# Reading a nanobody interface with Cmr5

The target is Cmr5 from Thermocrinis, a protein associated with the type III-B CRISPR RAMP module.

Target sequence: MRSKVQKLAQLAYECVKEVKGKEFASKYLAYARKLPSMITYNGLLTTVAFAKTKAKKEDAWRKLLEHLEKFLRKEGIKQDNKDLIEFLSEREVQEYRFITKRVLDFSQWLKRVAEGEIEDEGKAD

Starting nanobody sequence: QVQLVETGGGLVQAGGSLRLSCAASGNTVNFSIMGWYRQAPGKQRELVAAIFLSGFTDYADSVQGRFTISRDNAKNAVYLQMNSLTPEDTAVYFCNALEIRLGRGVTIYQYWGQGTQVTVSS

The site is mostly helical. It includes the target's M38, Y41, N42, L45, T46 and F50, and a stretch from I85 to Y96 with a loop at R91 and E92. Both chains are numbered sequentially, with no antibody scheme. All structures and outcomes here are computed, and none has been measured.

## Variant 1

What does F56M, in the binder's CDR2, do to the starting design?

Predicted affinity rises sharply, making this the best design so far. Methionine lies against the target's S37, M38 and Y41, as phenylalanine did, but the pose shifts. The binder's E46 gains a salt bridge to the target's K57, while its D58 loses one to K34 and meets the target's F50. The flexible side chain may let the whole nanobody settle differently.

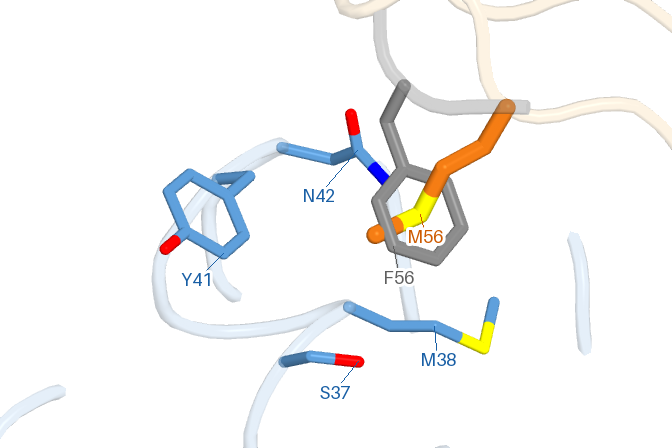
F56M beside the target's S37, M38, Y41 and N42, with the old side chain gray, the new one orange and target residues blue. These views use one predicted model apiece and draw its polar contacts as dashes; only those that persist from model to model count as bonds in the text.

## Variant 2

How does F31I, in CDR1, compare with variant 1?

It is far inferior by the score and is dropped. F31 has no steady target contact, yet isoleucine leaves the complex without a reliable pose. Contacts do not explain this, though the ring may support the loop's shape.

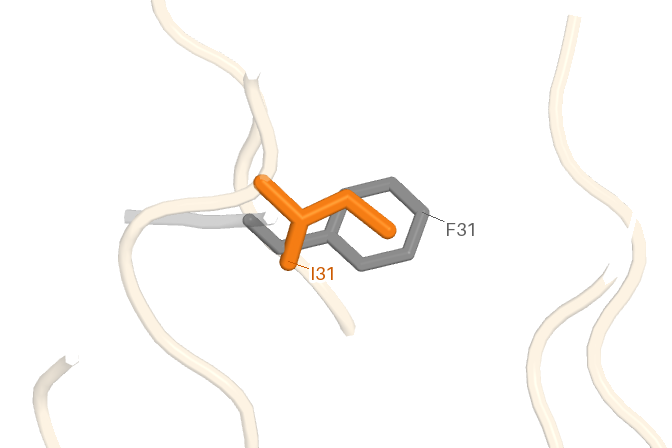
F31I, with no target residue close enough to be drawn.

## Variant 3

What happens when S54V and M56I in CDR2 join V106L in CDR3?

Predicted affinity falls steeply, so variant 1 stays. Beforehand, the binder's S54 hydrogen-bonds to the target's N42, and M56 rests on S37, M38 and Y41. The binder's V106 packs against V93 and Y96 and makes a backbone hydrogen bond with R91. Afterward, no dependable pose emerges. Valine lacks serine's hydroxyl, but the blame cannot be assigned to one mutation.

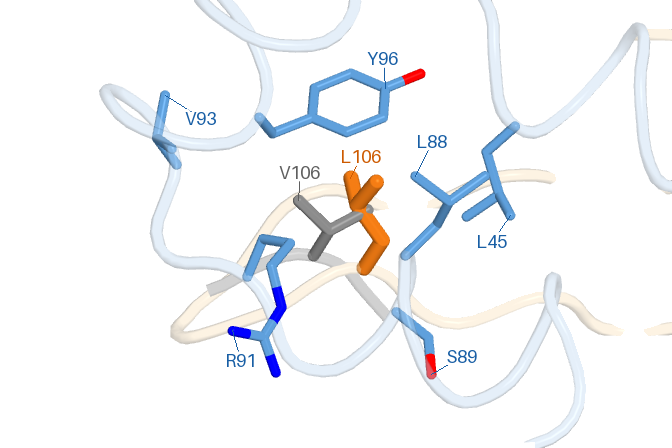
V106L with the target's L45, L88, S89, R91, V93 and Y96.

## Variant 4

What is the effect of S32T in CDR1?

The variant is much inferior by the score and is discarded. Serine sits against the target's T46, whereas with threonine the binder's placement becomes uncertain. The hydroxyl survives, so branching next to the backbone may be the difficulty.

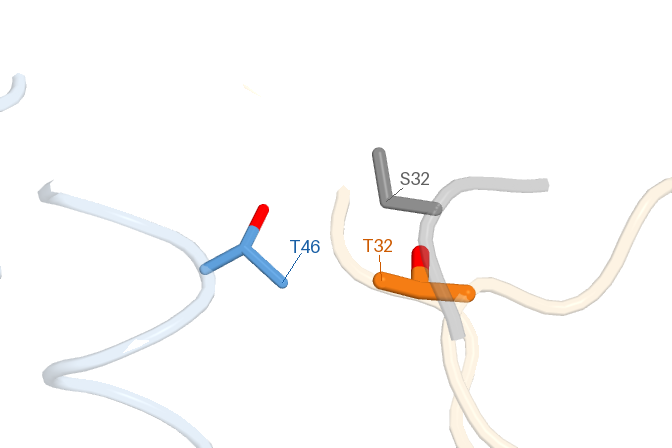
S32T next to the target's T46.

## Variant 5

How does the design respond to G105K in CDR3?

Predicted affinity rises, and this becomes the best design so far. Glycine only grazes the target's R91, E92 and V93, while lysine packs against R91 and E92. Its long chain probably adds contact area, and its charge may suit E92, although no salt bridge appears. Elsewhere, the binder's S32 gains a hydrogen bond to T46, its I108 reaches I85, and its I100 leaves T46.

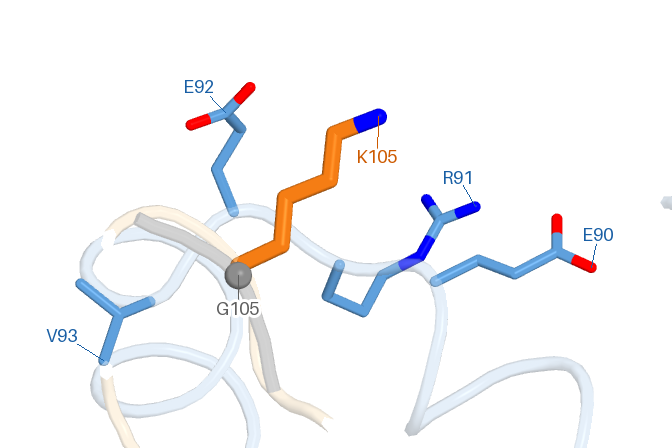
G105K beside the target's E90, R91, E92 and V93.

## Variant 6

What comes of combining S32N and I33L in CDR1 with I100V in CDR3?

The combination is superior by the score to variant 5, and all three mutations carry forward. The binder's N32 still touches the target's T46, without serine's hydrogen bond. L33 keeps the target's F50 but gives up T46, and V100 meets L45 as isoleucine did. The binder's A50 also gains contact with F50. A better fit around that ring is plausible, but no single mutation can be credited.

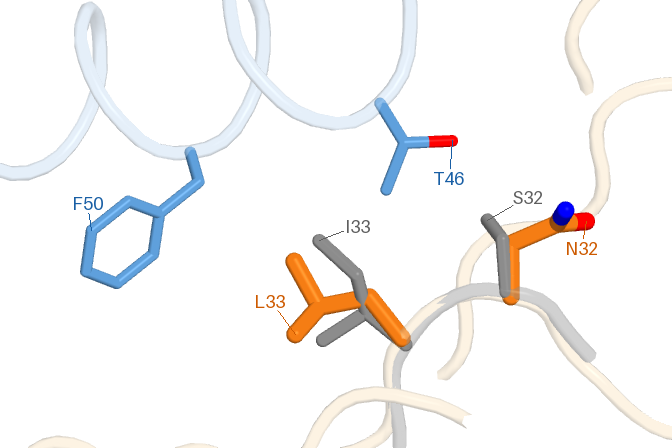
I33L and S32N with the target's T46 and F50.

## Variant 7

Where does F52H, in CDR2, leave the design?

Predicted affinity falls, and variant 6 remains the best design so far. Phenylalanine spans the target's M38, N42, T46 and F50. Histidine retains only N42 and F50, and the binder's A50 loses its contact with F50. The smaller, more polar ring seems to cover this largely nonpolar patch less well.

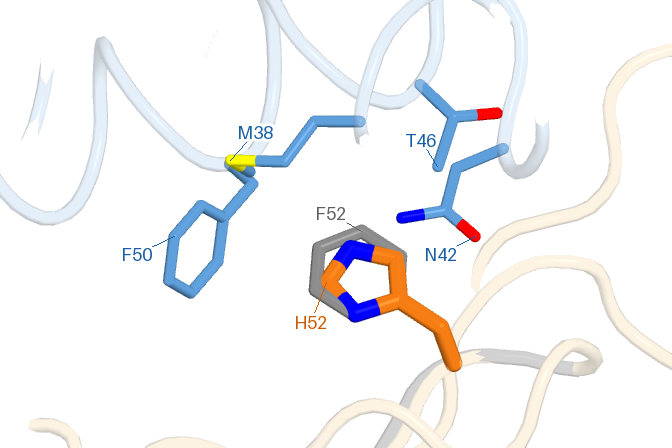
F52H among the target's M38, N42, T46 and F50.

## Variant 8

How does S54T, also in CDR2, fare?

It is about level by the score, so serine stays. Threonine preserves the hydrogen bond to the target's N42 and adds packing against Y41. The shared hydroxyl may matter more than the extra methyl group.

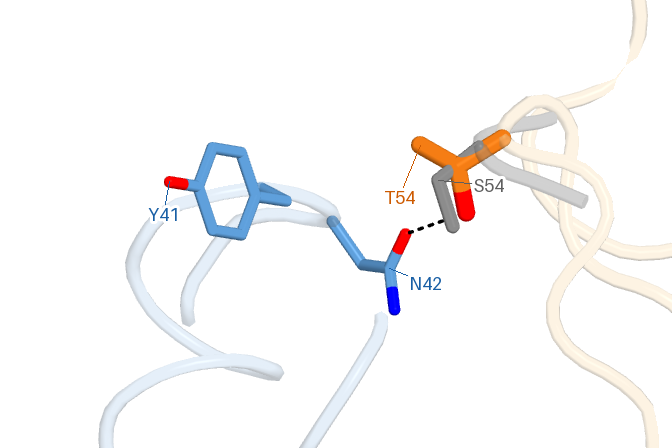
S54T beside the target's Y41 and N42.

## Variant 9

What follows from R104N in CDR3?

Predicted affinity hardly moves, and the mutation is not kept. Both residues make a backbone-to-backbone hydrogen bond with the target's V93. That bond needs no particular side chain, which may explain why the charge is dispensable.

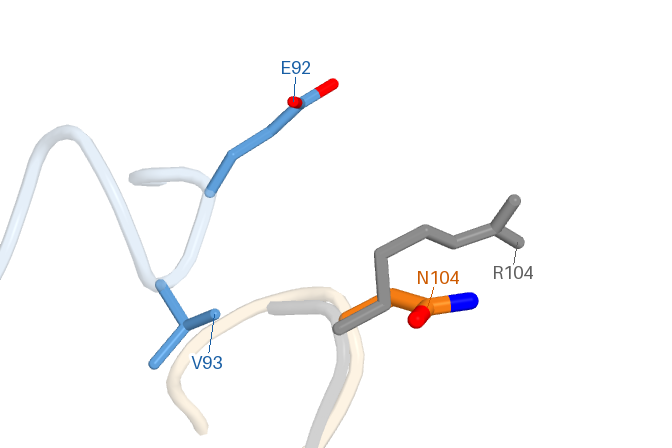
R104N near the target's E92 and V93.

## Variant 10

What does I108L do further along CDR3?

The score is essentially unchanged, and isoleucine remains. It packs against the target's L45, whereas leucine only brushes L45 and I85. This hydrophobic contact apparently tolerates some loosening.

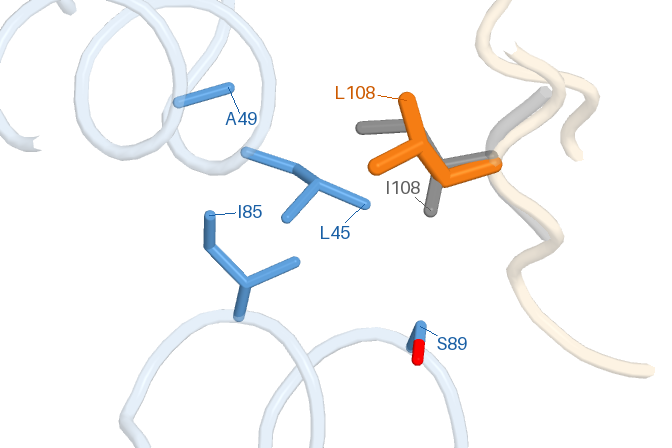
I108L with the target's L45, A49, I85 and S89.

## Variant 11

How does V100Y, in CDR3, compare with variant 6?

Predicted affinity drops heavily, so valine is retained. Both side chains touch the target's L45, and the contacts alone do not explain the loss. Tyrosine's bulky ring and polar tip may fit poorly where a compact aliphatic group sits comfortably.

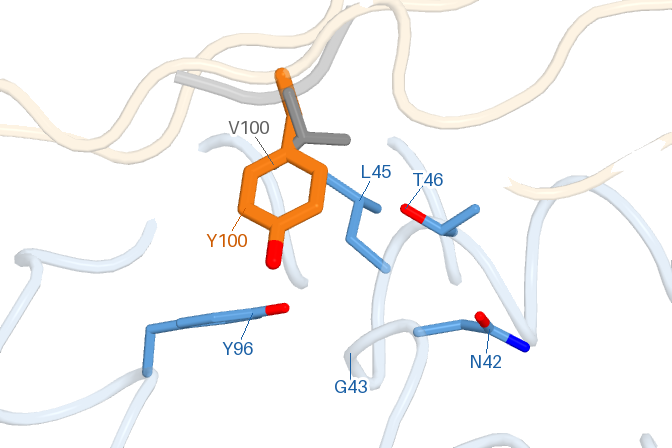
V100Y among the target's N42, G43, L45, T46 and Y96.

## Variant 12

What is the result of K105R in CDR3?

The two designs are roughly equal by the score, and lysine stays. Arginine keeps the packing against the target's E92 and trades the R91 contact for a hydrogen bond to the backbone of E90. Either long, basic side chain appears to suit this loop.

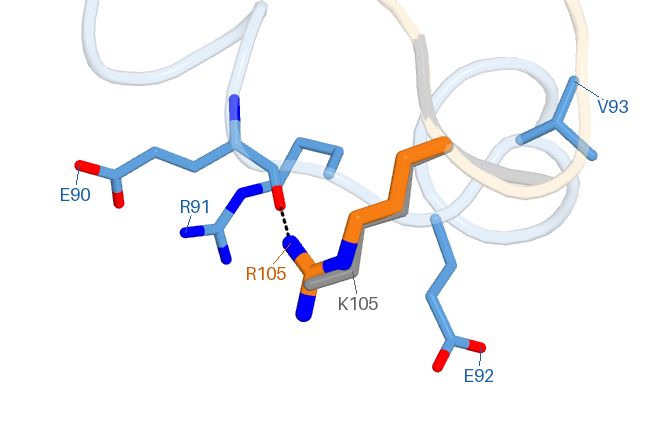
K105R beside the target's E90, R91, E92 and V93.

## Variant 13

What happens with S54G in CDR2 plus V100L and I108L in CDR3?

This variant is inferior by the score and is set aside. Glycine loses the hydrogen bond to the target's N42 and scarcely touches it. Both leucines keep contact with L45, while the binder's K105 loses R91. Since I108L alone is neutral, suspicion falls on the missing hydroxyl or the larger residue at 100, but neither is isolated.

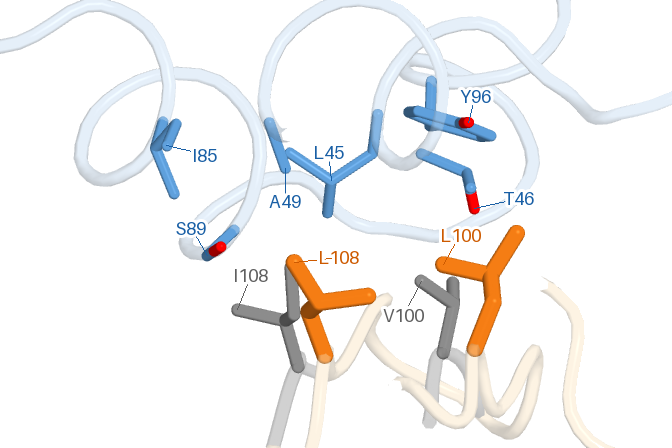
I108L and V100L with the target's L45, T46, A49, I85, S89 and Y96.

## Variant 14

How does L33M, in CDR1, affect the design?

Predicted affinity holds about steady, so leucine is kept. Each side chain rests on the target's F50, suggesting that either nonpolar shape can serve against the ring.

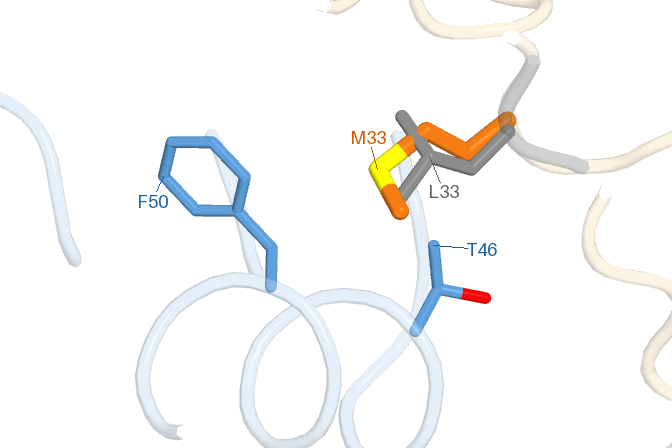
L33M next to the target's T46 and F50.

## Variant 15

What do V29Y in CDR1 and G103L and I108L in CDR3 do together?

They leave predicted affinity much as it was, and none is adopted. Binder position 29 has no steady target contact either way, and 103 only skims the target's V93. L108 swaps packing on L45 for light touches on L45, A49, I85 and S89. The added bulk seems to find little to grip.

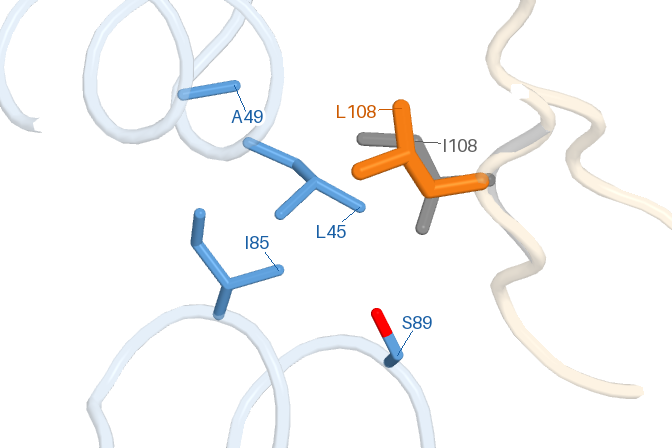
I108L near the target's L45, A49, I85 and S89.

## The resulting design

Variant 6 is the best overall, carrying S32N, I33L, F56M, I100V and G105K. It is far superior to the start by the score, and its interface is predicted with confidence.

Final nanobody sequence: QVQLVETGGGLVQAGGSLRLSCAASGNTVNFNLMGWYRQAPGKQRELVAAIFLSGMTDYADSVQGRFTISRDNAKNAVYLQMNSLTPEDTAVYFCNALEVRLGRKVTIYQYWGQGTQVTVSS

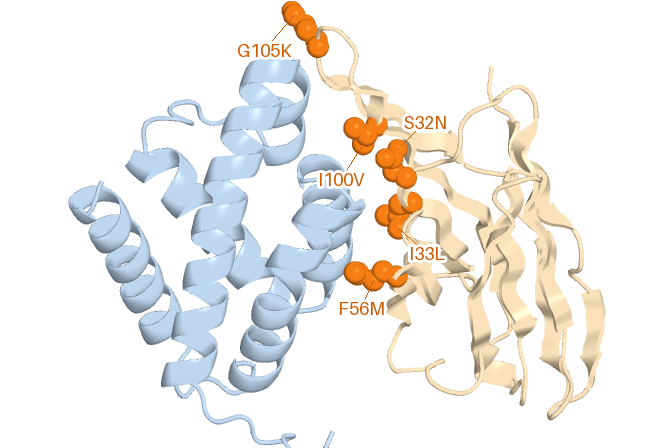
The whole final complex, with the target pale blue, the binder pale orange and side chains that differ from the start as orange spheres.

## What this target wants

On the helical face, the predictions favor nonpolar cover for the target's M38, T46 and F50. The binder supplies it with phenylalanine at 52, methionine at 56 and leucine or methionine at 33. Serine or threonine at binder position 54 hydrogen-bonds to the target's N42, and compact V100 meets L45, with isoleucine or leucine at 108 nearby.

At the target's loop, they favor lysine or arginine at binder position 105. The binder's backbone at 104 and 106 pairs with V93 and R91, while its L102 and V106 cover V93 and Y96. In the final model, the binder's E46, D58 and D61 also form salt bridges with the target's K57, K54 and K27, respectively, though no variant tests them.

The predictions argue against tyrosine at binder position 100, histidine at 52, threonine at 32 and isoleucine at 31, even though F31 makes no steady target contact. Removing the hydroxyl at 54 also looks risky, but that change is tested only alongside other mutations.